# Substitutions in a minibinder against an ACT domain-containing protein

The target is an ACT domain-containing protein from Desulfurellales.

Target sequence: MKSIKQISVFVENKPGRLLDVIEVLGGSDIDIKAISLADSSDFGIVRLICENPESAYKVINSSGFTASLTEVLAIAISDKPGSLAKVLRVLKESSINIEYMYGFSAKMKDHAVIIMKVSNLEETIKCCISNNVQILSENDIKSVV

Starting binder sequence: MSIAEQIEAVVAAAGEEMMELLLKNGPNFLEYLHMRSKSNPELKRLFRKLIRLQFKLKRLEMAGETTLPKKLEKKFKKVLREIVKAIKKEEQ

Co-folded model of the target and the binder:
Amino acid sequence: MKSIKQISVFVENKPGRLLDVIEVLGGSDIDIKAISLADSSDFGIVRLICENPESAYKVINSSGFTASLTEVLAIAISDKPGSLAKVLRVLKESSINIEYMYGFSAKMKDHAVIIMKVSNLEETIKCCISNNVQILSENDIKSVV
Amino acid sequence: MSIAEQIEAVVAAAGEEMMELLLKNGPNFLEYLHMRSKSNPELKRLFRKLIRLQFKLKRLEMAGETTLPKKLEKKFKKVLREIVKAIKKEEQ
């Protein structure tokens, strides 16, 4: 499977709601590999990459939060300057729309990892394969120390 | 009968189109609506209402409540029906 699952948690714009989500995951021994916070006028969206996303989704949802699972790509980027720009140019030339992206929290030895939500998943996967852009699987995410 | 079971009945009462959307999208449903709402102001307003209602429902569940208040049931059903209508309108 070429895509991974992100958990999208919809939270009230009230102090402490992000902490509540993080504490629920910690209480269930769920490790967070990447996190991003998107904000709107009425609510926030906490975006999470976890090792076992279906389990994390279940725990979060049963703990009183409103959550969704979202298919995203994990793109491995080499540490060389300009590597991200090369990937973004490849996607632009194939008319791939990127909805949002954020960095992986855990450090990989030879790579940075970018989490990316795209409007056309299958087209983006084909584009990445054709241009030798490495996509990380769920199993690849689990092997990160 | 749990609040979750009462919500399932409300979803069914909102119509076959809402049931189809939920079955098609499963756990992706809220993100699906969120993404569609970015380019549709009517859906954006309705999605905001839905999320606020979800917050209320989750608080009731966590408080151990077993009965969905009729006022909240009515609001939930109305918002779901309006969402279906807005999606159908966009698809024409």

All structures and binding changes described here are computed from modelled interfaces, not measured.

(1) Lys58Gly, in binder helix 4, is predicted to be damaging relative to the starting design, which remains the incumbent. Lys58 hydrogen-bonds to the backbone of target Asn61 and lies against target Gly64 and Phe65. Glycine has no side chain to reach this loop and also tends to loosen helices. Either could explain the loss, although the mutant cannot be placed reliably on the target.

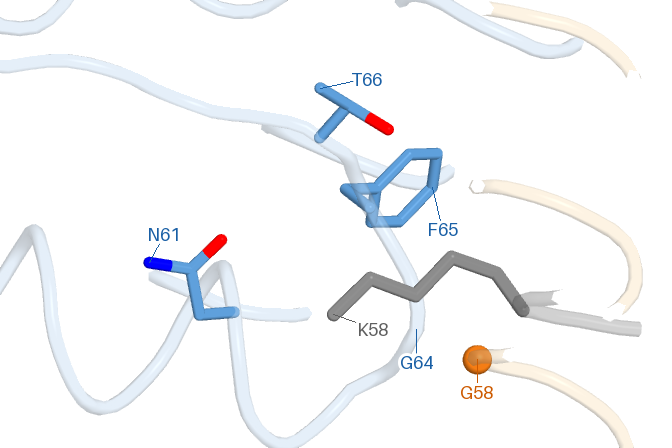
Lys58Gly beside target Asn61, Gly64 and Phe65, with the old side chain gray, the new one orange and target residues blue. The close-ups each come from a single predicted structure, whose polar contacts are dashed; only those that persist from model to model count as bonds in the text.

(2) Leu30Arg, in binder helix 3, is predicted to be damaging. Leu30 rests against Phe10 on a target strand. The arginine's position is uncertain, but a charged group is probably a poor replacement in this nonpolar contact.

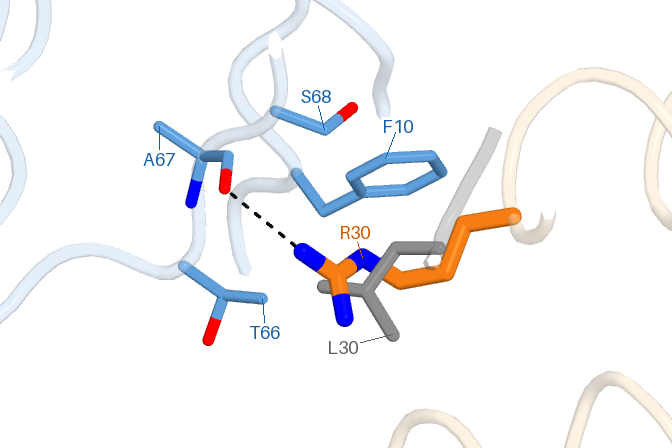
Leu30Arg near target Phe10, Thr66 and Ser68.

(3) Ile51Leu, Lys58Arg and Met62Lys, all in helix 4, are predicted to be tolerated together, and the incumbent stays. Binder Ile51 contacts target Phe10 and Phe43, while binder Lys58 and Met62 cover the target stretch from Asn61 to Phe65. No dependable arrangement emerges for the mutant, though keeping a hydrophobe at 51 and long side chains at 58 and 62 may limit disruption.

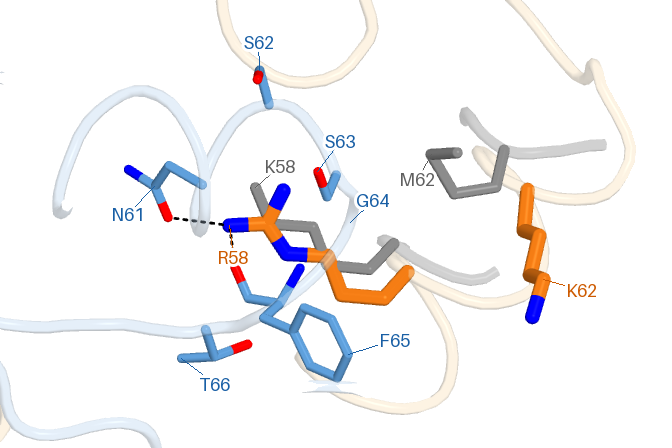
Lys58Arg and Met62Lys alongside target Asn61 to Thr66.

(4) For Phe55Asn in helix 4, the predicted effect is damaging. The Phe55 ring spans target Phe10, Val11, Glu12 and Phe43. A small polar amide presumably cannot cover this largely hydrophobic patch, although its contacts are unresolved.

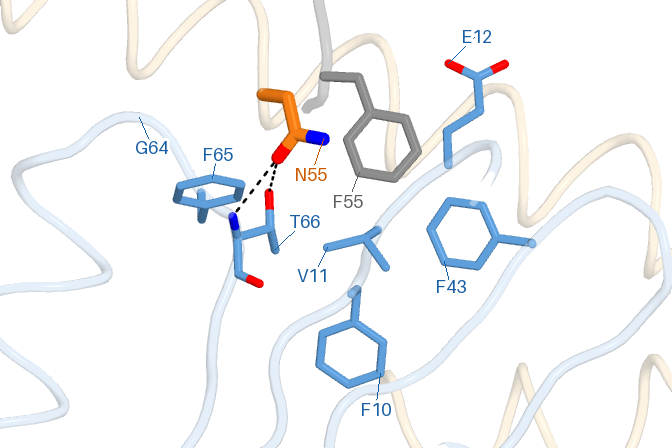
Phe55Asn with target Phe10, Val11, Glu12 and Phe43.

(5) Glu31Gln in helix 3 is predicted to be damaging. Glu31 hydrogen-bonds to target Ser8, forms a backbone hydrogen bond with target Ser68 and touches target Thr70. Glutamine is similar in size but neutral, which suggests that the carboxylate matters. The mutant's geometry is too uncertain to confirm this.

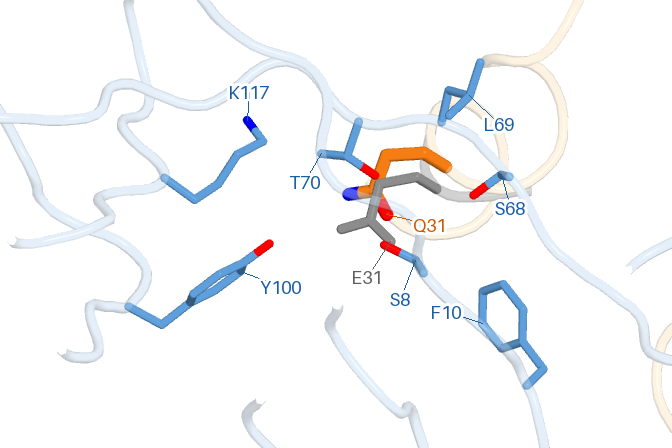
Glu31Gln among target Ser8, Ser68 and Thr70.

(6) The helix 3 mutant combining Asn28Met, Phe29Tyr and Glu31Leu is predicted to be damaging. Binder Asn28 and Phe29 only graze the target strand around Ser68, whereas leucine at 31 removes a hydrogen-bonding side chain. That loss is a plausible cause given mutant 5, but the substitutions are not separated and the new contacts are unknown.

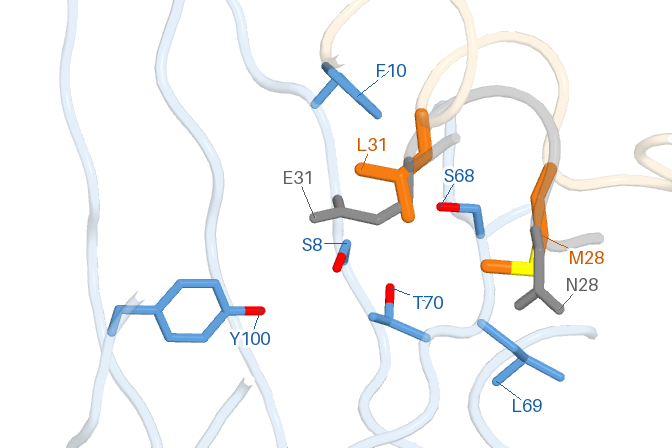
Glu31Leu and Asn28Met near target Ser8, Ser68, Leu69 and Thr70.

(7) Lys38His in helix 3 is predicted to be advantageous, and this mutant becomes the incumbent. Lys38 only brushes target Glu99, and histidine has no persistent target partner. Elsewhere, binder Asn28 gains a hydrogen bond and close contact with target Thr70, and binder Glu31 settles against target Ser8. The benefit may be indirect, since the contacts at 38 do not explain it.

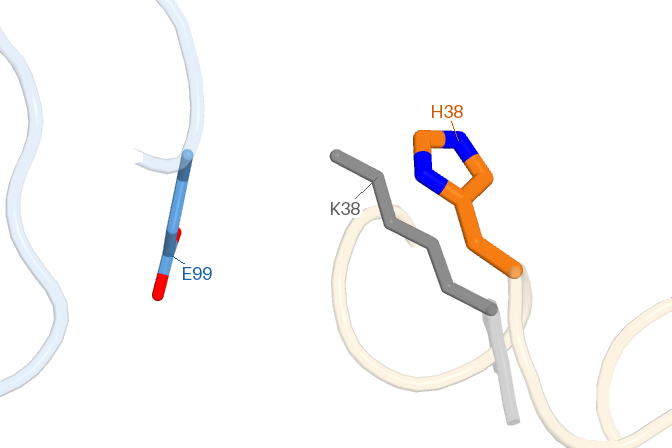
Lys38His with target Glu99.

(8) Phe55Tyr is predicted to be strongly damaging. It adds only a hydroxyl to the ring that meets target Phe10, Val11, Glu12 and Phe43, yet no credible binding mode results. The site may lack room or a polar partner for that group. Together with mutant 4, this suggests a need for a closely fitting nonpolar side chain.

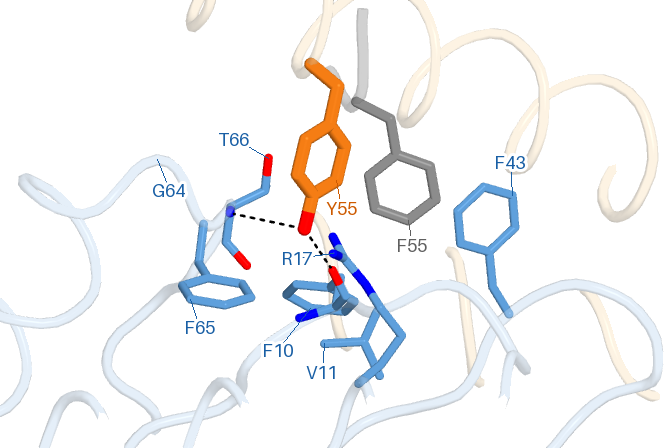
Phe55Tyr beside target Phe10, Val11, Phe43 and Phe65.

(9) With Leu30Tyr, the predicted effect is advantageous, and the substitution is carried forward. Tyrosine keeps the contact with target Phe10, extends to target Thr66 and adds a backbone hydrogen bond with target Ser68. Binder His34 now reaches target Phe10, while binder Glu31 trades packing against target Ser8 and Ser68 for a hydrogen bond to target Tyr100. A neutral aromatic ring seems to suit this strand surface better than leucine or the arginine of mutant 2.

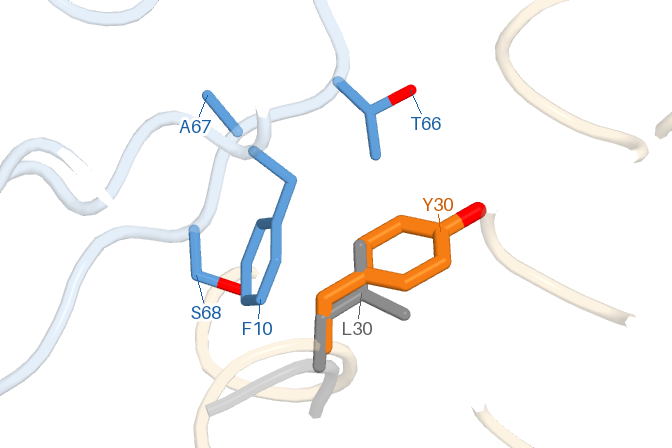
Leu30Tyr with target Phe10, Thr66 and Ser68.

(10) Glu31Val, Phe55Lys and Lys58Val are jointly predicted to be severely damaging. In the incumbent, Glu31 forms a salt bridge with target Arg47 and hydrogen bonds with target Ser8 and Tyr100, which a valine side chain cannot do. Lysine at 55 brings charge to the aromatic patch, and valine at 58 is probably too short to reach target Gly64 and Phe65. The mutant has no reliable placement, and the loss cannot be apportioned.

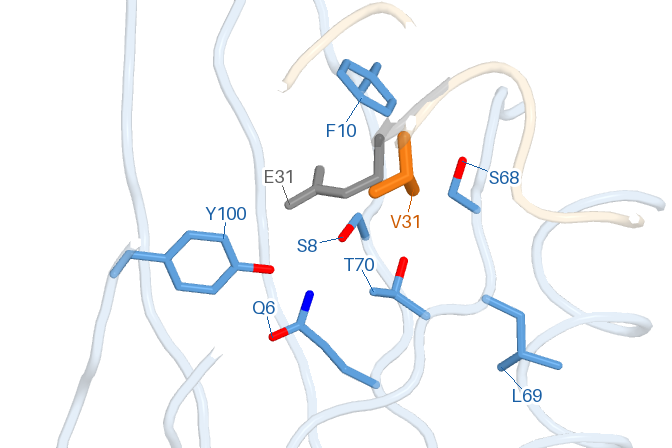
Glu31Val, laid onto the earlier design's pose, near target Ser8, Ser68 and Tyr100.

(11) Ala4Val, Gln54Arg and Lys58Arg are predicted to be advantageous as a set, and all enter the incumbent. Val4 brings binder helix 1 into contact with target Gly64. Where Gln54 simply touches target Thr66, Arg54 also hydrogen-bonds to it and to the backbone of target Phe65. Arg58 keeps the lysine's loop contacts and bonds to the backbone of target Ser63. Binder Glu8 gains a hydrogen bond to target Asn61 and binder Ile51 reaches target Thr66, while binder Met62 loses its contacts. Long hydrogen-bond donors plausibly suit the exposed target backbone here, though no substitution is isolated.

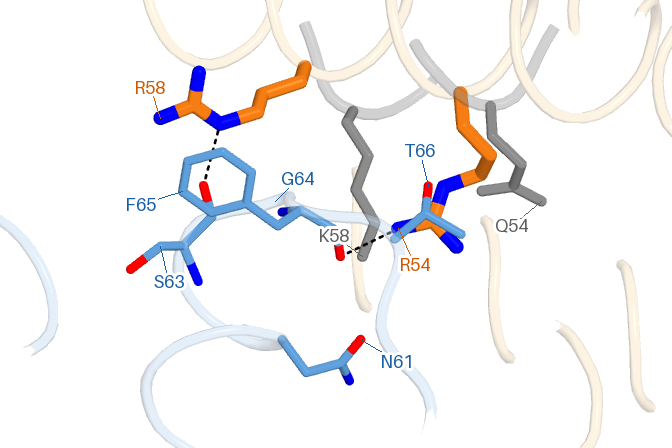
Lys58Arg and Gln54Arg along target Ser63 to Thr66.

(12) The combination of His34Tyr, Ile51Leu and Glu82Lys is predicted to be tolerated, and is not adopted. Tyr34 and Leu51 keep their predecessors' partners, including target Phe10 and Phe43, and position 82 in binder helix 5 makes no lasting contact either way. Peripheral shifts, including loss of the salt bridge between binder Arg52 and target Asp42, bring no clear net change.

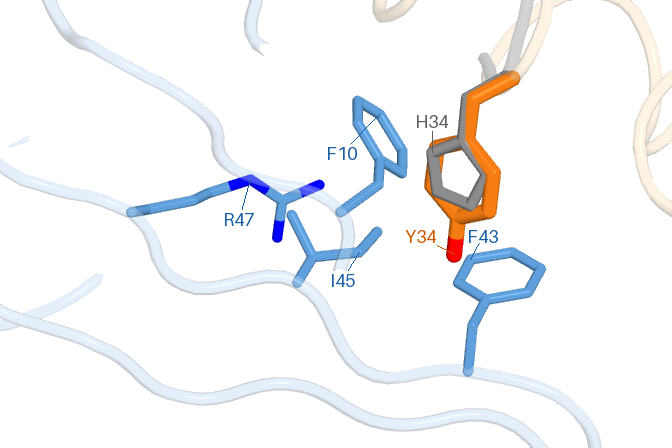
His34Tyr beside target Phe10, Phe43 and Ile45.

(13) Phe29Gly, Tyr30Phe and Glu31Ile together are predicted to be strongly damaging. Isoleucine cannot reproduce the bonds from Glu31 to target Arg47 and Tyr100. Phenylalanine drops the hydroxyl from the ring that meets target Phe10 and Thr66, and glycine may destabilize the start of helix 3. Losing Glu31 fits the earlier results, but with no trustworthy complex all three remain possible causes.

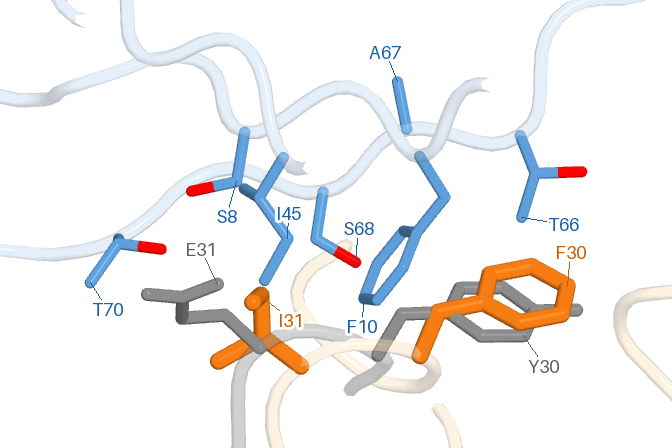
Glu31Ile and Tyr30Phe near target Ser8, Phe10, Thr66 and Ser68.

(14) For Glu8Lys with Arg54Gln and Arg58Lys, the predicted effect is severely damaging. Lys8 loses the hydrogen bond to target Asn61. Gln54 still touches target Thr66 but no longer bonds to it or to target Phe65. Lys58 preserves the arginine's contacts, so positions 8 and 54 are the likelier causes. Binder Asn28 and Ile51 also lose contacts with target Leu69 and Thr66, respectively.

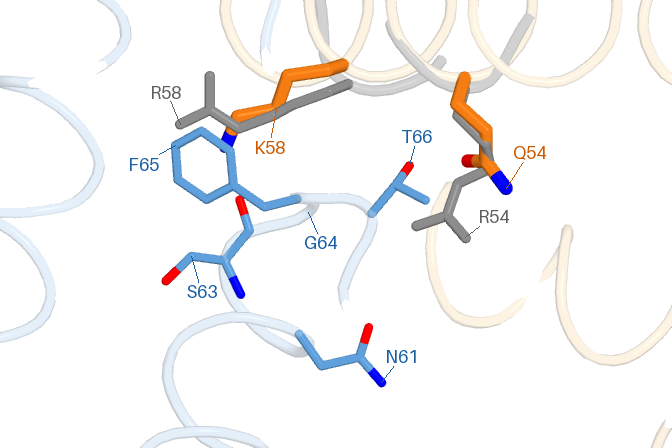
Arg58Lys and Arg54Gln with target Asn61, Ser63, Phe65 and Thr66.

(15) Met35Gln, Ile51Leu and Met62Lys are predicted to be advantageous together, and the mutant replaces the incumbent. Gln35 largely gives up the methionine's contacts with target Glu99 and Tyr100, and Leu51 keeps the isoleucine's partners. Lys62, replacing a disengaged methionine, forms a salt bridge with Asp20 on a target helix, and binder Arg58 joins it. Binder Val4 shifts from target Gly64 to Ser62. The new charge pairing may explain the gain. Since Leu51 and Lys62 also appear in the neutral mutant 3, the benefit may depend on Gln35 or on substitutions adopted in between.

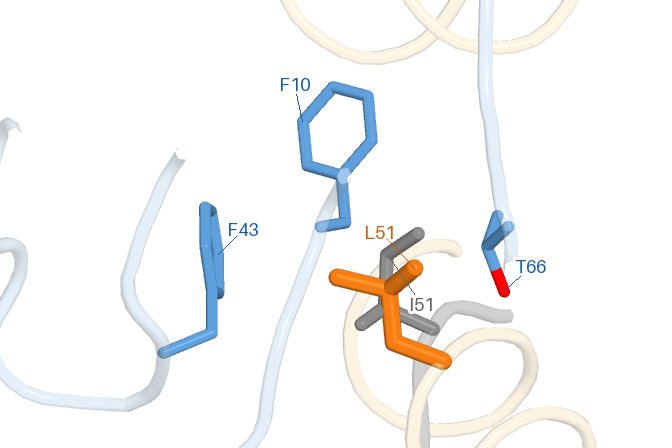
Ile51Leu among target Phe10, Phe43 and Thr66.

(16) Ile7Tyr in helix 1 is predicted to be advantageous and is retained. Neither side chain engages the target consistently. However, binder Arg54 gains a hydrogen bond to the backbone of target Gly64, and binder Glu61 meets target Ser63. Tyrosine may act indirectly, by adjusting how helix 4 sits.

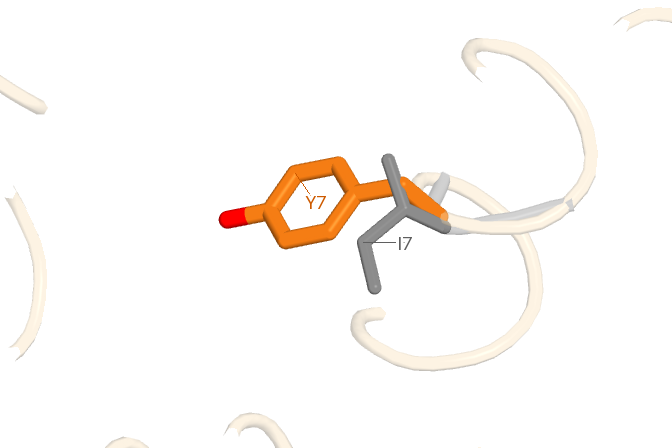
Ile7Tyr, with no target residue close enough to be drawn.

(17) Pro27Trp, Asn28Val and Arg54His are jointly predicted to be strongly damaging. Pro27, in a binder loop, nestles against target Tyr57 and Leu69 and makes backbone hydrogen bonds with target Ser68 and Leu69, an arrangement that bulky tryptophan may disrupt. Valine lacks the amide of Asn28, which bonds to target Thr70, and histidine lacks the reach of Arg54 toward target Gly64, Phe65 and Thr66. The mutant's binding mode is unresolved, and any of these could contribute.

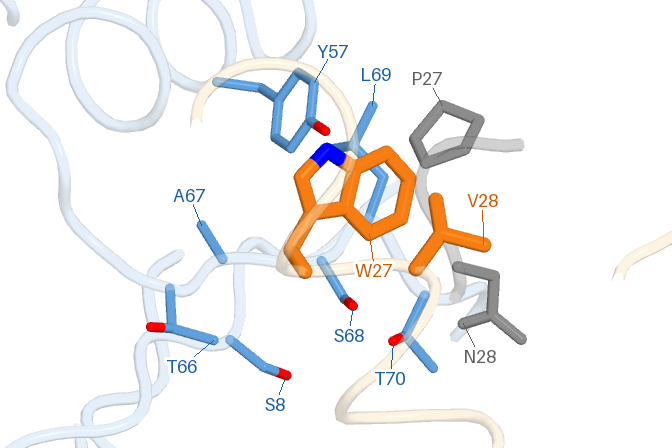
Pro27Trp and Asn28Val, laid onto the earlier design's pose, near target Tyr57, Leu69 and Thr70.

The best design is mutant 16, which is predicted to bind far better than the start. It carries Ala4Val, Ile7Tyr, Leu30Tyr, Met35Gln, Lys38His, Ile51Leu, Gln54Arg, Lys58Arg and Met62Lys.

Final binder sequence: MSIVEQYEAVVAAAGEEMMELLLKNGPNFYEYLHQRSHSNPELKRLFRKLLRLRFKLRRLEKAGETTLPKKLEKKFKKVLREIVKAIKKEEQ

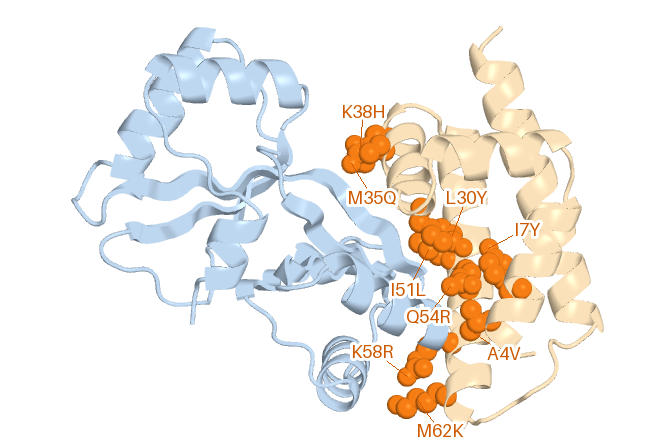
The final complex, with the target pale blue, the binder pale orange and side chains that differ from the start as orange spheres.

The predictions favor a hydrophobic cover over target Phe10 and Phe43, built from binder positions 30, 34, 47, 51 and 55. Tyrosine is preferred at 30 and phenylalanine at 55, while 34 appears to accept histidine or tyrosine, and 51 isoleucine or leucine. On one flank, binder Pro27, Asn28 and Glu31 hold the target strand from Ser68 to Thr70. On the other, the favored designs use long basic side chains: binder Arg54 and Arg58 for the target backbone from Ser63 to Phe65, and Arg58 and Lys62 for target Asp20. Binder Glu8 adds a hydrogen bond to target Asn61, and binder Tyr7 and His38 are favored without steady target contact.

The predictions argue against polar groups at binder position 55, arginine at 30 and glycine at 58. Every mutant that replaces Glu31 also fares worse, as do both that replace Arg54, although those two carry other substitutions as well.